# Side-chain replacements in a helical minibinder for a Pedobacter YdhG-like protein

The starting design was a 72-residue minibinder with three helices, modelled against a YdhG-like domain-containing protein from Pedobacter.

Target sequence: MTIMHMKKEETGSGTVAEYIKAQDPAAAQSLQETREQILAAVPGATELISYQIPTIKYREAPLLAYAAYPKHCSLYTMSKAVMERYSDELSGYKKTATAVHFGAGTTLPATLLLKIIADRMAETDFMLQQREAKKMARRMAAKKGRS

Starting binder: QTAKERRDEAIAAEMAAEIKDLLENGLDEDAIQYLYDLLEDGGLEPNYRRRIKRGLDYLKRLVDEQKAAAAQ

Predicted starting complex, target first:
Amino acid sequence: MTIMHMKKEETGSGTVAEYIKAQDPAAAQSLQETREQILAAVPGATELISYQIPTIKYREAPLLAYAAYPKHCSLYTMSKAVMERYSDELSGYKKTATAVHFGAGTTLPATLLLKIIADRMAETDFMLQQREAKKMARRMAAKKGRS
Amino acid sequence: QTAKERRDEAIAAEMAAEIKDLLENGLDEDAIQYLYDLLEDGGLEPNYRRRIKRGLDYLKRLVDEQKAAAAQ
């Protein structure tokens, strides 16, 4: 009885759901709400466990990650610039260079989270554009070297 | 080979793939800082945490060397 073994790896959402379900109830609620807000706002979002925590990808690149810990939940913005840009709105939160902490049973304000998501997508779009330009330049240089 | 050894090898392989992807696809200071921040939250399995830190120290050295070479 192993016919449907493949579904977990194909979606990634099942392992994220299992991570969230394993948390204390208040933290699970916080992460599930955060997860739903991100998935609703990010076109083509996929999710997986990466570095042992739920990670959202946008256009195949890591966009955000989130996790629960014994004394807080974290949203990892993966961007010092985003943390600096919203420092006033984040002033009531404990934070690191790229992450913000929030209490189990709470979430970040929805409008702040949407701003963070939008900026992270714009940064990701720019990074992917730069990466593609580098690939094209290398291809062009290789062709010239052959001729 | 014991069950513990298989788990340790799977963890190392997963990490090696994640770190290789970062190195090949645009390693930058924000990616490194994200992983250091994740270490500071302290919820990672101890063996995994130790291996992440070792990989991060290696990646940071590579970024520093690339900066030094570019400055010449």

Helix 2 of the binder lay across the target's strands and neighbouring loops. Its D37 hydrogen-bonded to target T96, A97 and T98, and its D41 to target H72, S74, Y76 and H101. Between them, Y34 and L38 rested against target Y76, while E29 and D30 formed salt bridges with target K80. All three helices touched the loop carrying target Y51.

All structures and binding effects described here are computational predictions, not experimental observations. Each variant was built from the best design at that point, called the reference, and compared with it. Replacements always refer to binder positions.

## E18D and Y34R

The combination of E18D in helix 1 and Y34R in helix 2 ranked worse than the starting design. The shorter D18 still reached target Y51 but lost the hydrogen bond to S50. Y34 had packed against target A65, Y76 and M78, whereas arginine retained only M78, and the binder shifted. A flexible, charged side chain may cover this largely nonpolar patch poorly, although either replacement could have been responsible.

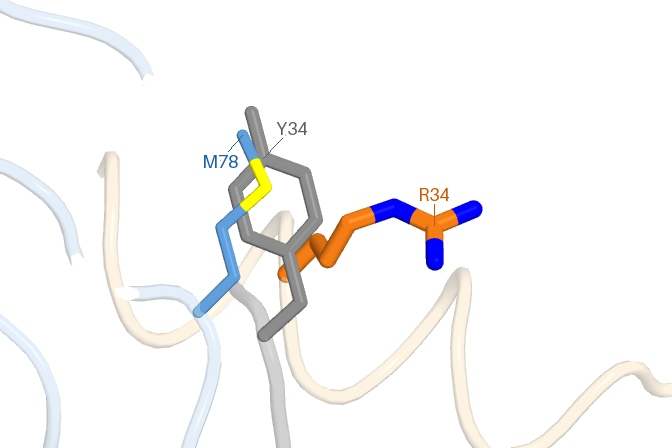
Y34R beside target M78, with the old binder overlaid on the new pose, the old side chain in gray, the new one in orange and target residues in blue. Only one of the repeated predictions is pictured each time, with dashes for its possible hydrogen bonds; the text goes by what most predictions agree on, which may be fewer bonds.

## L35W

Replacing L35 in helix 2 with tryptophan was predicted to be neutral. Leucine had packed against target Y51, and the indole kept that contact while adding a hydrogen bond to it. Binder E14 and M15 also gained contacts with the same loop. The position apparently had room for a larger residue without rewarding it, so the starting design remained the reference.

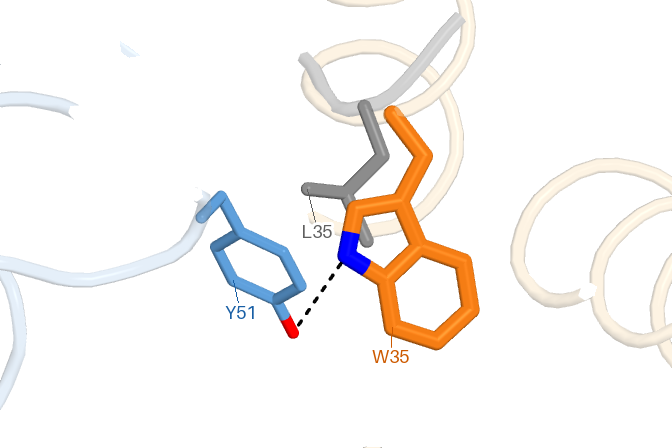
L35W next to target Y51.

## Y48P

Predicted affinity increased greatly with Y48P, near the beginning of helix 3. The tyrosine had lain against target Y51 and Q52, whereas proline made no lasting contact with the target. Helix 1 met the loop instead, with binder R7 against Q52 and I11 against both residues, while binder E18, Y34 and L38 each gave up some packing.

Removing the bulky ring may have let helix 1 settle onto the loop, and proline is often comfortable in the first turn of a helix. This variant became the reference.

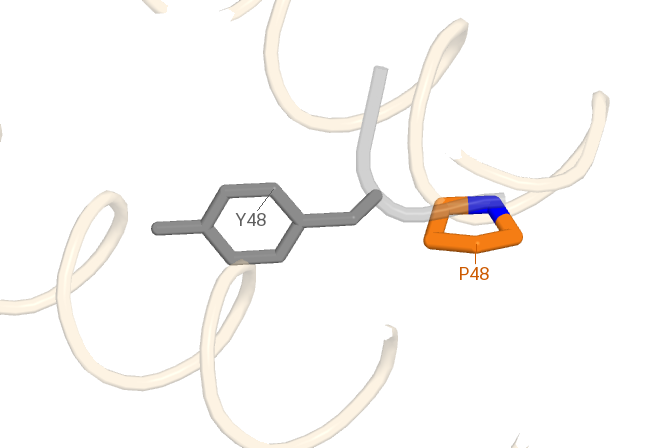
Y48P with the old binder overlaid on the new pose and no target residue near enough to be drawn.

## D37N and L38K

Together, D37N and L38K in helix 2 were predicted to be strongly deleterious. In the reference, D37 hydrogen-bonded to target T96 and T98, and L38 packed against target Y51 and Y76. The variant could not be placed reliably on the target. Asparagine removed a charge suited to the threonine hydroxyls, and lysine introduced one between aromatic rings; either could plausibly have disrupted the interface.

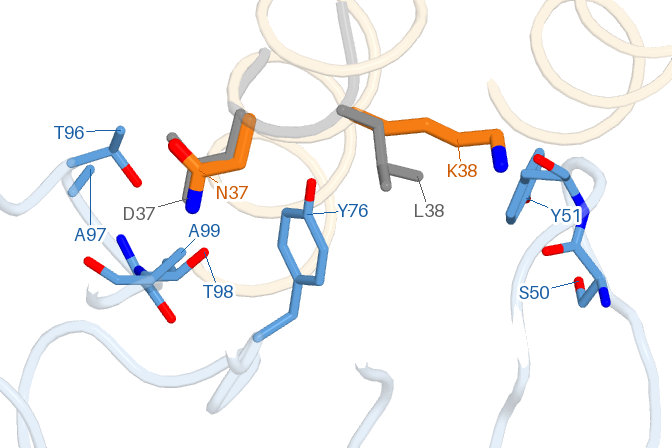
D37N and L38K overlaid on the earlier design's pose, among target residues including Y51, Y76, T96 and T98.

## D41S

On its own, D41S in helix 2 ranked far worse. Serine stayed against target Y69 but lost the aspartate's hydrogen bonds to target S74 and Y76. The binder shifted, and its R7 and I11 came away from the Y51 loop. Serine was probably too short to reach those hydroxyls, and it lacked the charge that makes a carboxylate a strong hydrogen-bond acceptor.

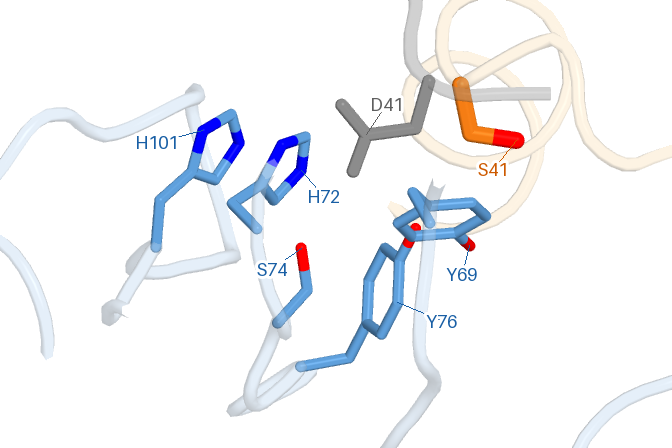
D41S with target Y69, H72, S74, Y76 and H101.

## M15I and Y34V

Pairing M15I in helix 1 with Y34V in helix 2 was expected to reduce affinity. Isoleucine preserved the methionine's contact with target Y51. Valine kept target M78 and touched T98 but no longer reached Y76, and several contacts from helix 1 were lost. As with arginine at position 34, a poorer ranking accompanied the loss of Y76 packing. That suggested a role for the aromatic ring, though neither variant changed it alone.

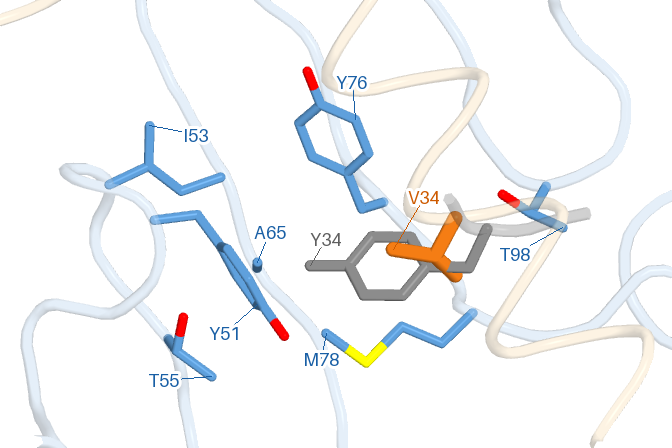
Y34V among target residues including A65, Y76, M78 and T98.

## I11Q and D37F

Predicted affinity decreased sharply when I11Q in helix 1 was combined with D37F in helix 2, and no dependable pose emerged. I11 had supplied a nonpolar surface for target Y51 and Q52. Phenylalanine at position 37 could not reproduce the aspartate's hydrogen bonds to target T96 and T98, and may also have crowded the site. The effects of the two replacements could not be separated.

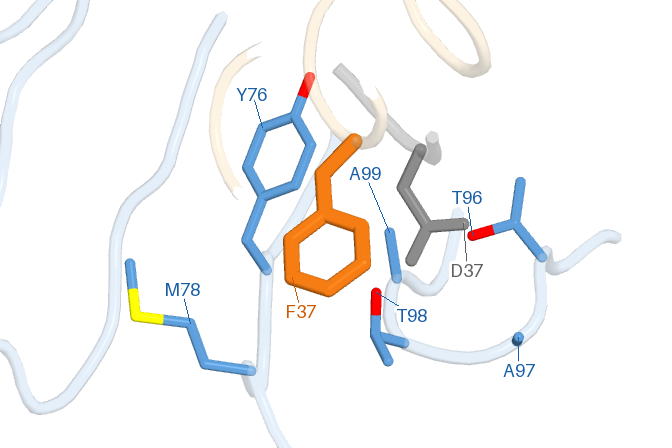
D37F with target Y76, M78 and T96 through A99.

## D30N

The conservative replacement D30N, early in helix 2, was predicted to be beneficial. Both side chains packed against target M78 and S79 and hydrogen-bonded to the backbone of K80, so the contacts did not explain the gain. Asparagine kept roughly the shape of aspartate while dropping its charge. It was carried forward alongside P48 in the new reference.

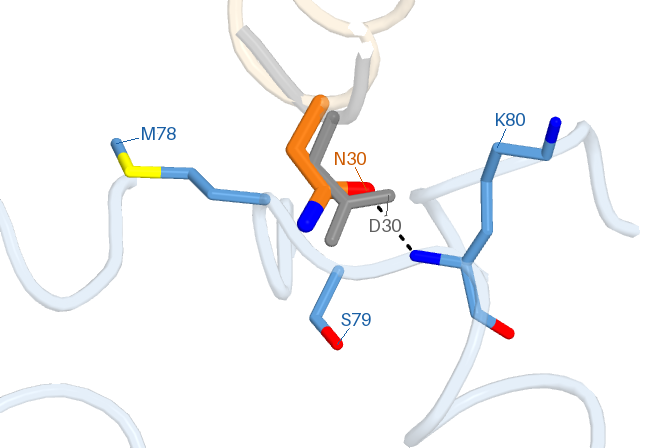
D30N beside target M78, S79 and K80.

## N30Y

Placing tyrosine at the same position, N30Y, was expected to reduce affinity substantially. The ring only grazed target M78, and both the packing against S79 and the hydrogen bond to the K80 backbone disappeared. A short polar side chain seemed to fit closely against this stretch of target in a way that a long aromatic one could not.

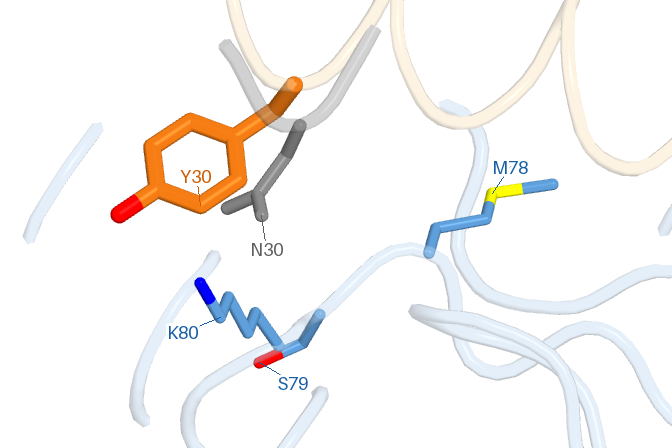
N30Y beside target M78, S79 and K80.

## Q33E and G42M

The variant carrying Q33E and G42M, both in helix 2, ranked better. E33 kept the glutamine's packing against target K80 and A97, lost T98 and formed no salt bridge. Glycine at position 42 had scarcely reached target Y69, whereas methionine packed against Y51, I53 and Y69. Binder D37 also gained contact with target A99.

Methionine plausibly filled a vacant hydrophobic space, and it favors a helix more than glycine does, but this comparison alone could not assign the credit. Both replacements entered the reference.

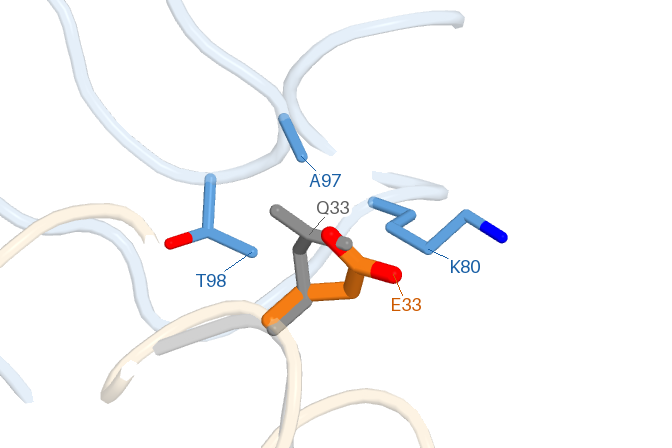
Q33E with target K80, A97 and T98.

## M15G

Removing the side chain of M15 in helix 1, through M15G, left predicted affinity about the same. Methionine had packed against target Y51, which glycine hardly touched, and binder Y34 regained contact with target A65. With several other binder residues surrounding Y51, this particular contact appeared dispensable. The reference kept M15.

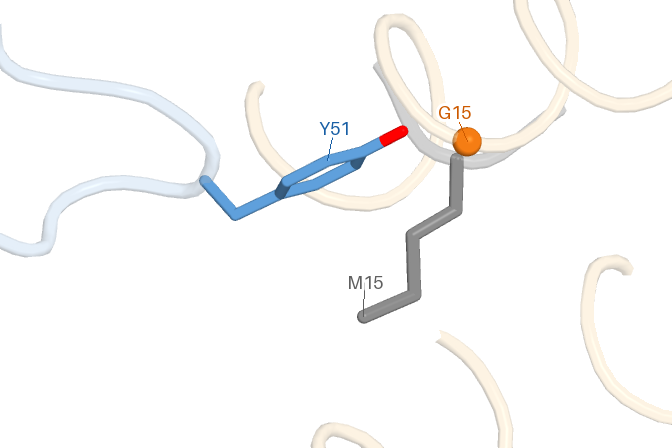
M15G near target Y51.

## E14G

The neighbouring replacement E14G was predicted to be neutral. Glutamate had hydrogen-bonded to target S50 and the Y51 backbone and packed against Y51; glycine only brushed target K7 and Y51. Those hydrogen bonds may have offered little advantage over bonds to water, in contrast to the ones made by binder D41. The reference was unchanged.

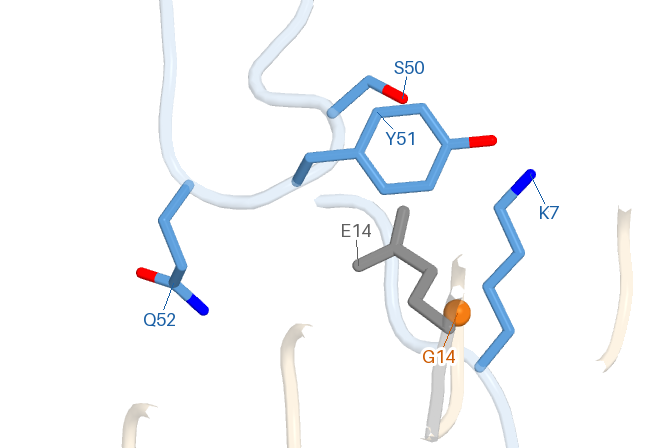
E14G with target K7, S50, Y51 and Q52.

## E33Q

Restoring glutamine with E33Q gave a variant that ranked level with the reference. Q33 recovered its contact with target T98 while retaining K80 and A97, and binder D37 lost A99. Because M42 was still present, this reversal pointed to G42M as the main source of the earlier paired gain. E33 stayed in the reference.

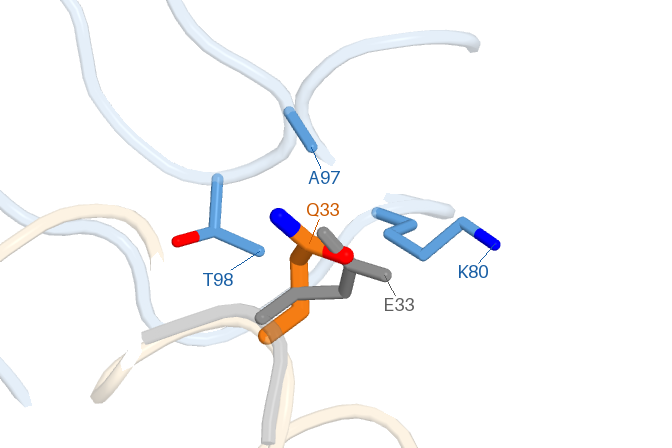
E33Q with target K80, A97 and T98.

## D37Y and D41N

Changing both aspartates, with D37Y and D41N, was predicted to be highly deleterious. Y37 packed against target Y76 and T96 but made none of the former hydrogen bonds to T96 and T98. N41 had no persistent contact, where aspartate had bonded to target H72, S74, Y76 and H101. The binder moved, losing its polar links to target K80 and picking up contacts with R131. The result was consistent with the carboxylates holding helix 2 in register, without showing how much each contributed.

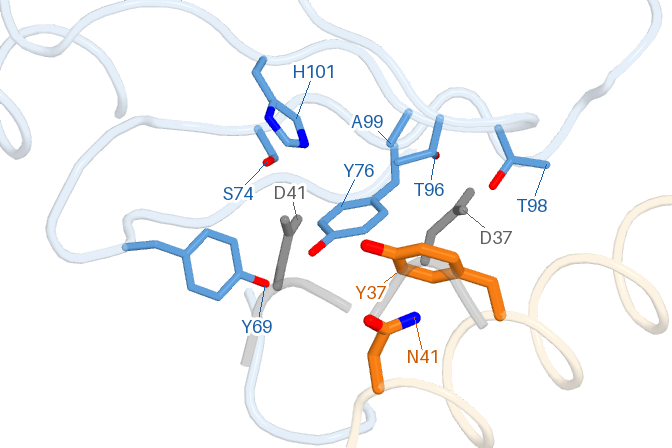
D37Y and D41N among target residues including Y69, S74, Y76, T96, T98 and H101.

## N30D

Reverting position 30 with N30D produced no appreciable change in predicted affinity, and N30 was retained. Aspartate made the same contacts with target M78, S79 and the K80 backbone. The earlier advantage of asparagine therefore did not recur with E33 and M42 present. Across the variants at this position, compact size and the backbone hydrogen bond seemed to matter more consistently than charge.

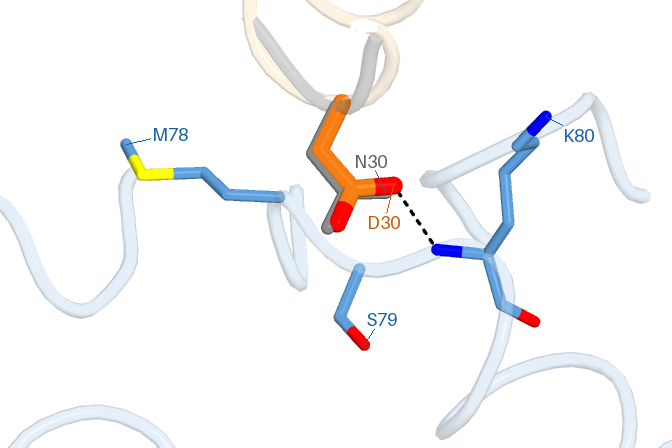
N30D beside target M78, S79 and K80.

## I11E and E33D

With I11E and E33D together, the design ranked far worse. E11 still packed against target Y51 and Q52 and added a hydrogen bond to Q52. D33 formed a salt bridge with target K80 but lost A97. Meanwhile, binder E29 and N30 lost their polar links to K80, and new contacts appeared with target R131 and R138.

The added bonds thus brought no net benefit. A charge beside the Y51 ring or a shorter, less helix-friendly residue at position 33 could each have been costly.

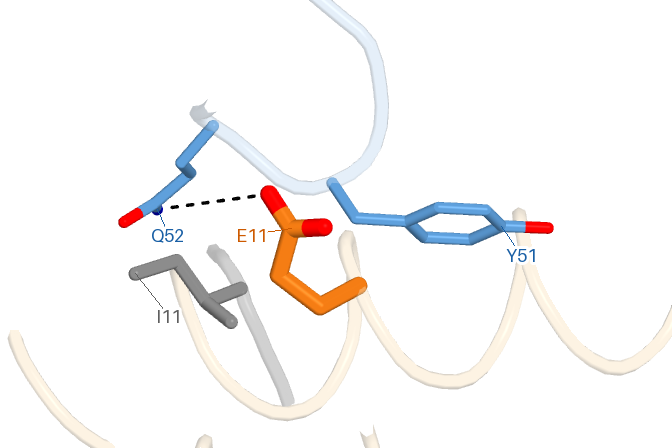
I11E against target Y51 and Q52.

## E29R

The charge reversal E29R, near the start of helix 2, was predicted to be neutral and was not adopted. It removed the salt bridge with target K80, and arginine found no stable partner on the target. Binder K67 also ceased to sit near the like-charged K80. That relief may have offset the loss, or the salt bridge at this edge of the interface may simply have contributed little.

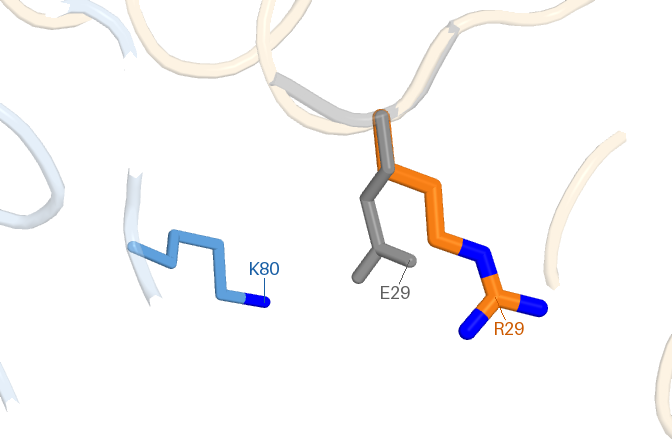
E29R near target K80.

## E18M

Introducing E18M in helix 1 left the ranking essentially unchanged. Although E18 had hydrogen-bonded to the target in the starting design, in this reference it only skimmed target Y51, as did methionine. The position seemed too peripheral for the change from charged to nonpolar to matter, and E18 was kept.

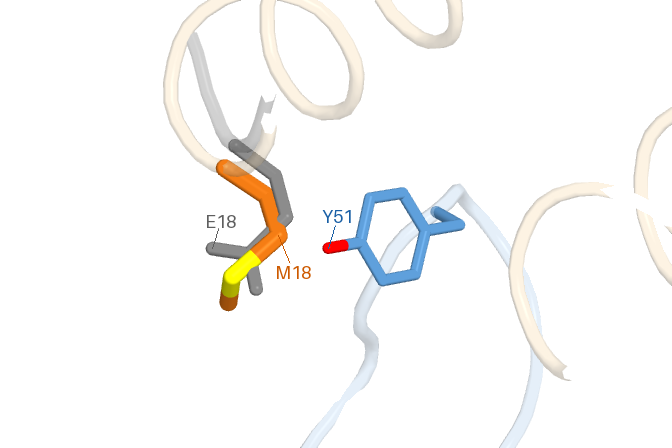
E18M near target Y51.

## E33K

Reversing the charge at position 33 with E33K was expected neither to enhance nor to reduce affinity. Lysine packed against target K80, A97 and T98, much as glutamine had, although binder E29 lost its salt bridge with K80. Glutamate, glutamine and lysine all ranked alike, suggesting that side-chain length mattered here more than charge. The reference stood.

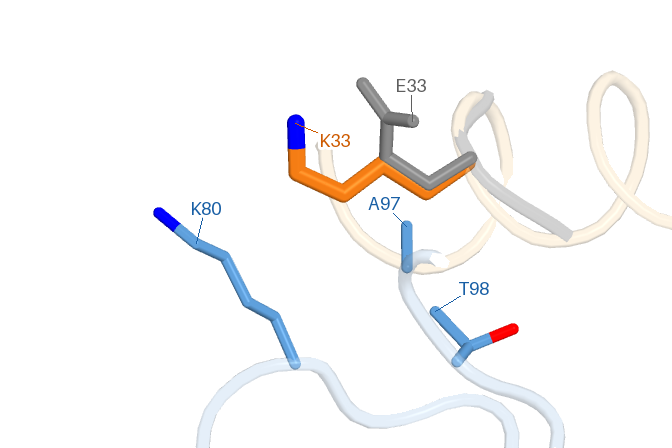
E33K with target K80, A97 and T98.

## The resulting design

The best design overall carried D30N, Q33E, G42M and Y48P. It ranked far better than the starting design, and its interface was predicted with confidence.

Final binder: QTAKERRDEAIAAEMAAEIKDLLENGLDENAIEYLYDLLEDMGLEPNPRRRIKRGLDYLKRLVDEQKAAAAQ

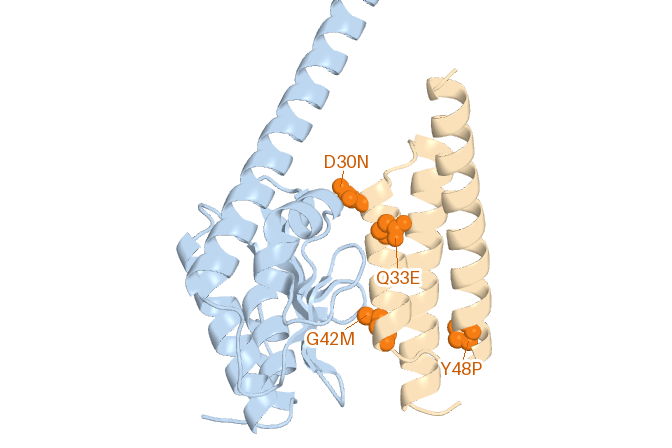
The whole final complex, with the target in pale blue, the binder in pale orange and the side chains that differ from the start as orange spheres.

## What the predictions favor against this target

The predictions favored a helix presenting aspartates at binder positions 37 and 41, the first facing target T96 and T98 and the second target H72, S74, Y76 and H101. Every variant that altered either ranked far worse. The evidence was most direct for D41, since D37 was never replaced alone.

Around these polar anchors, the models favored hydrophobic packing, especially methionine at binder position 42 against target Y51, I53 and Y69. Binder Y34 over target Y76 and M78, L38 against Y51 and Y76, and I11 on the Y51 loop also appeared worth preserving, though their replacements were tested only in pairs. Proline at position 48 was much preferred to tyrosine, possibly because it left that loop accessible to helix 1.

Binder position 30 suited a short asparagine or aspartate able to bond to the target K80 backbone, and position 33 accepted long polar side chains of either charge or none. Positions 14, 15, 18, 29 and 35 tolerated the single replacements tried. The predictions argued against a bulky ring at position 30, against disturbing the two aspartates and, more tentatively, against putting charges in place of the hydrophobic residues that meet target Y51 and Y76.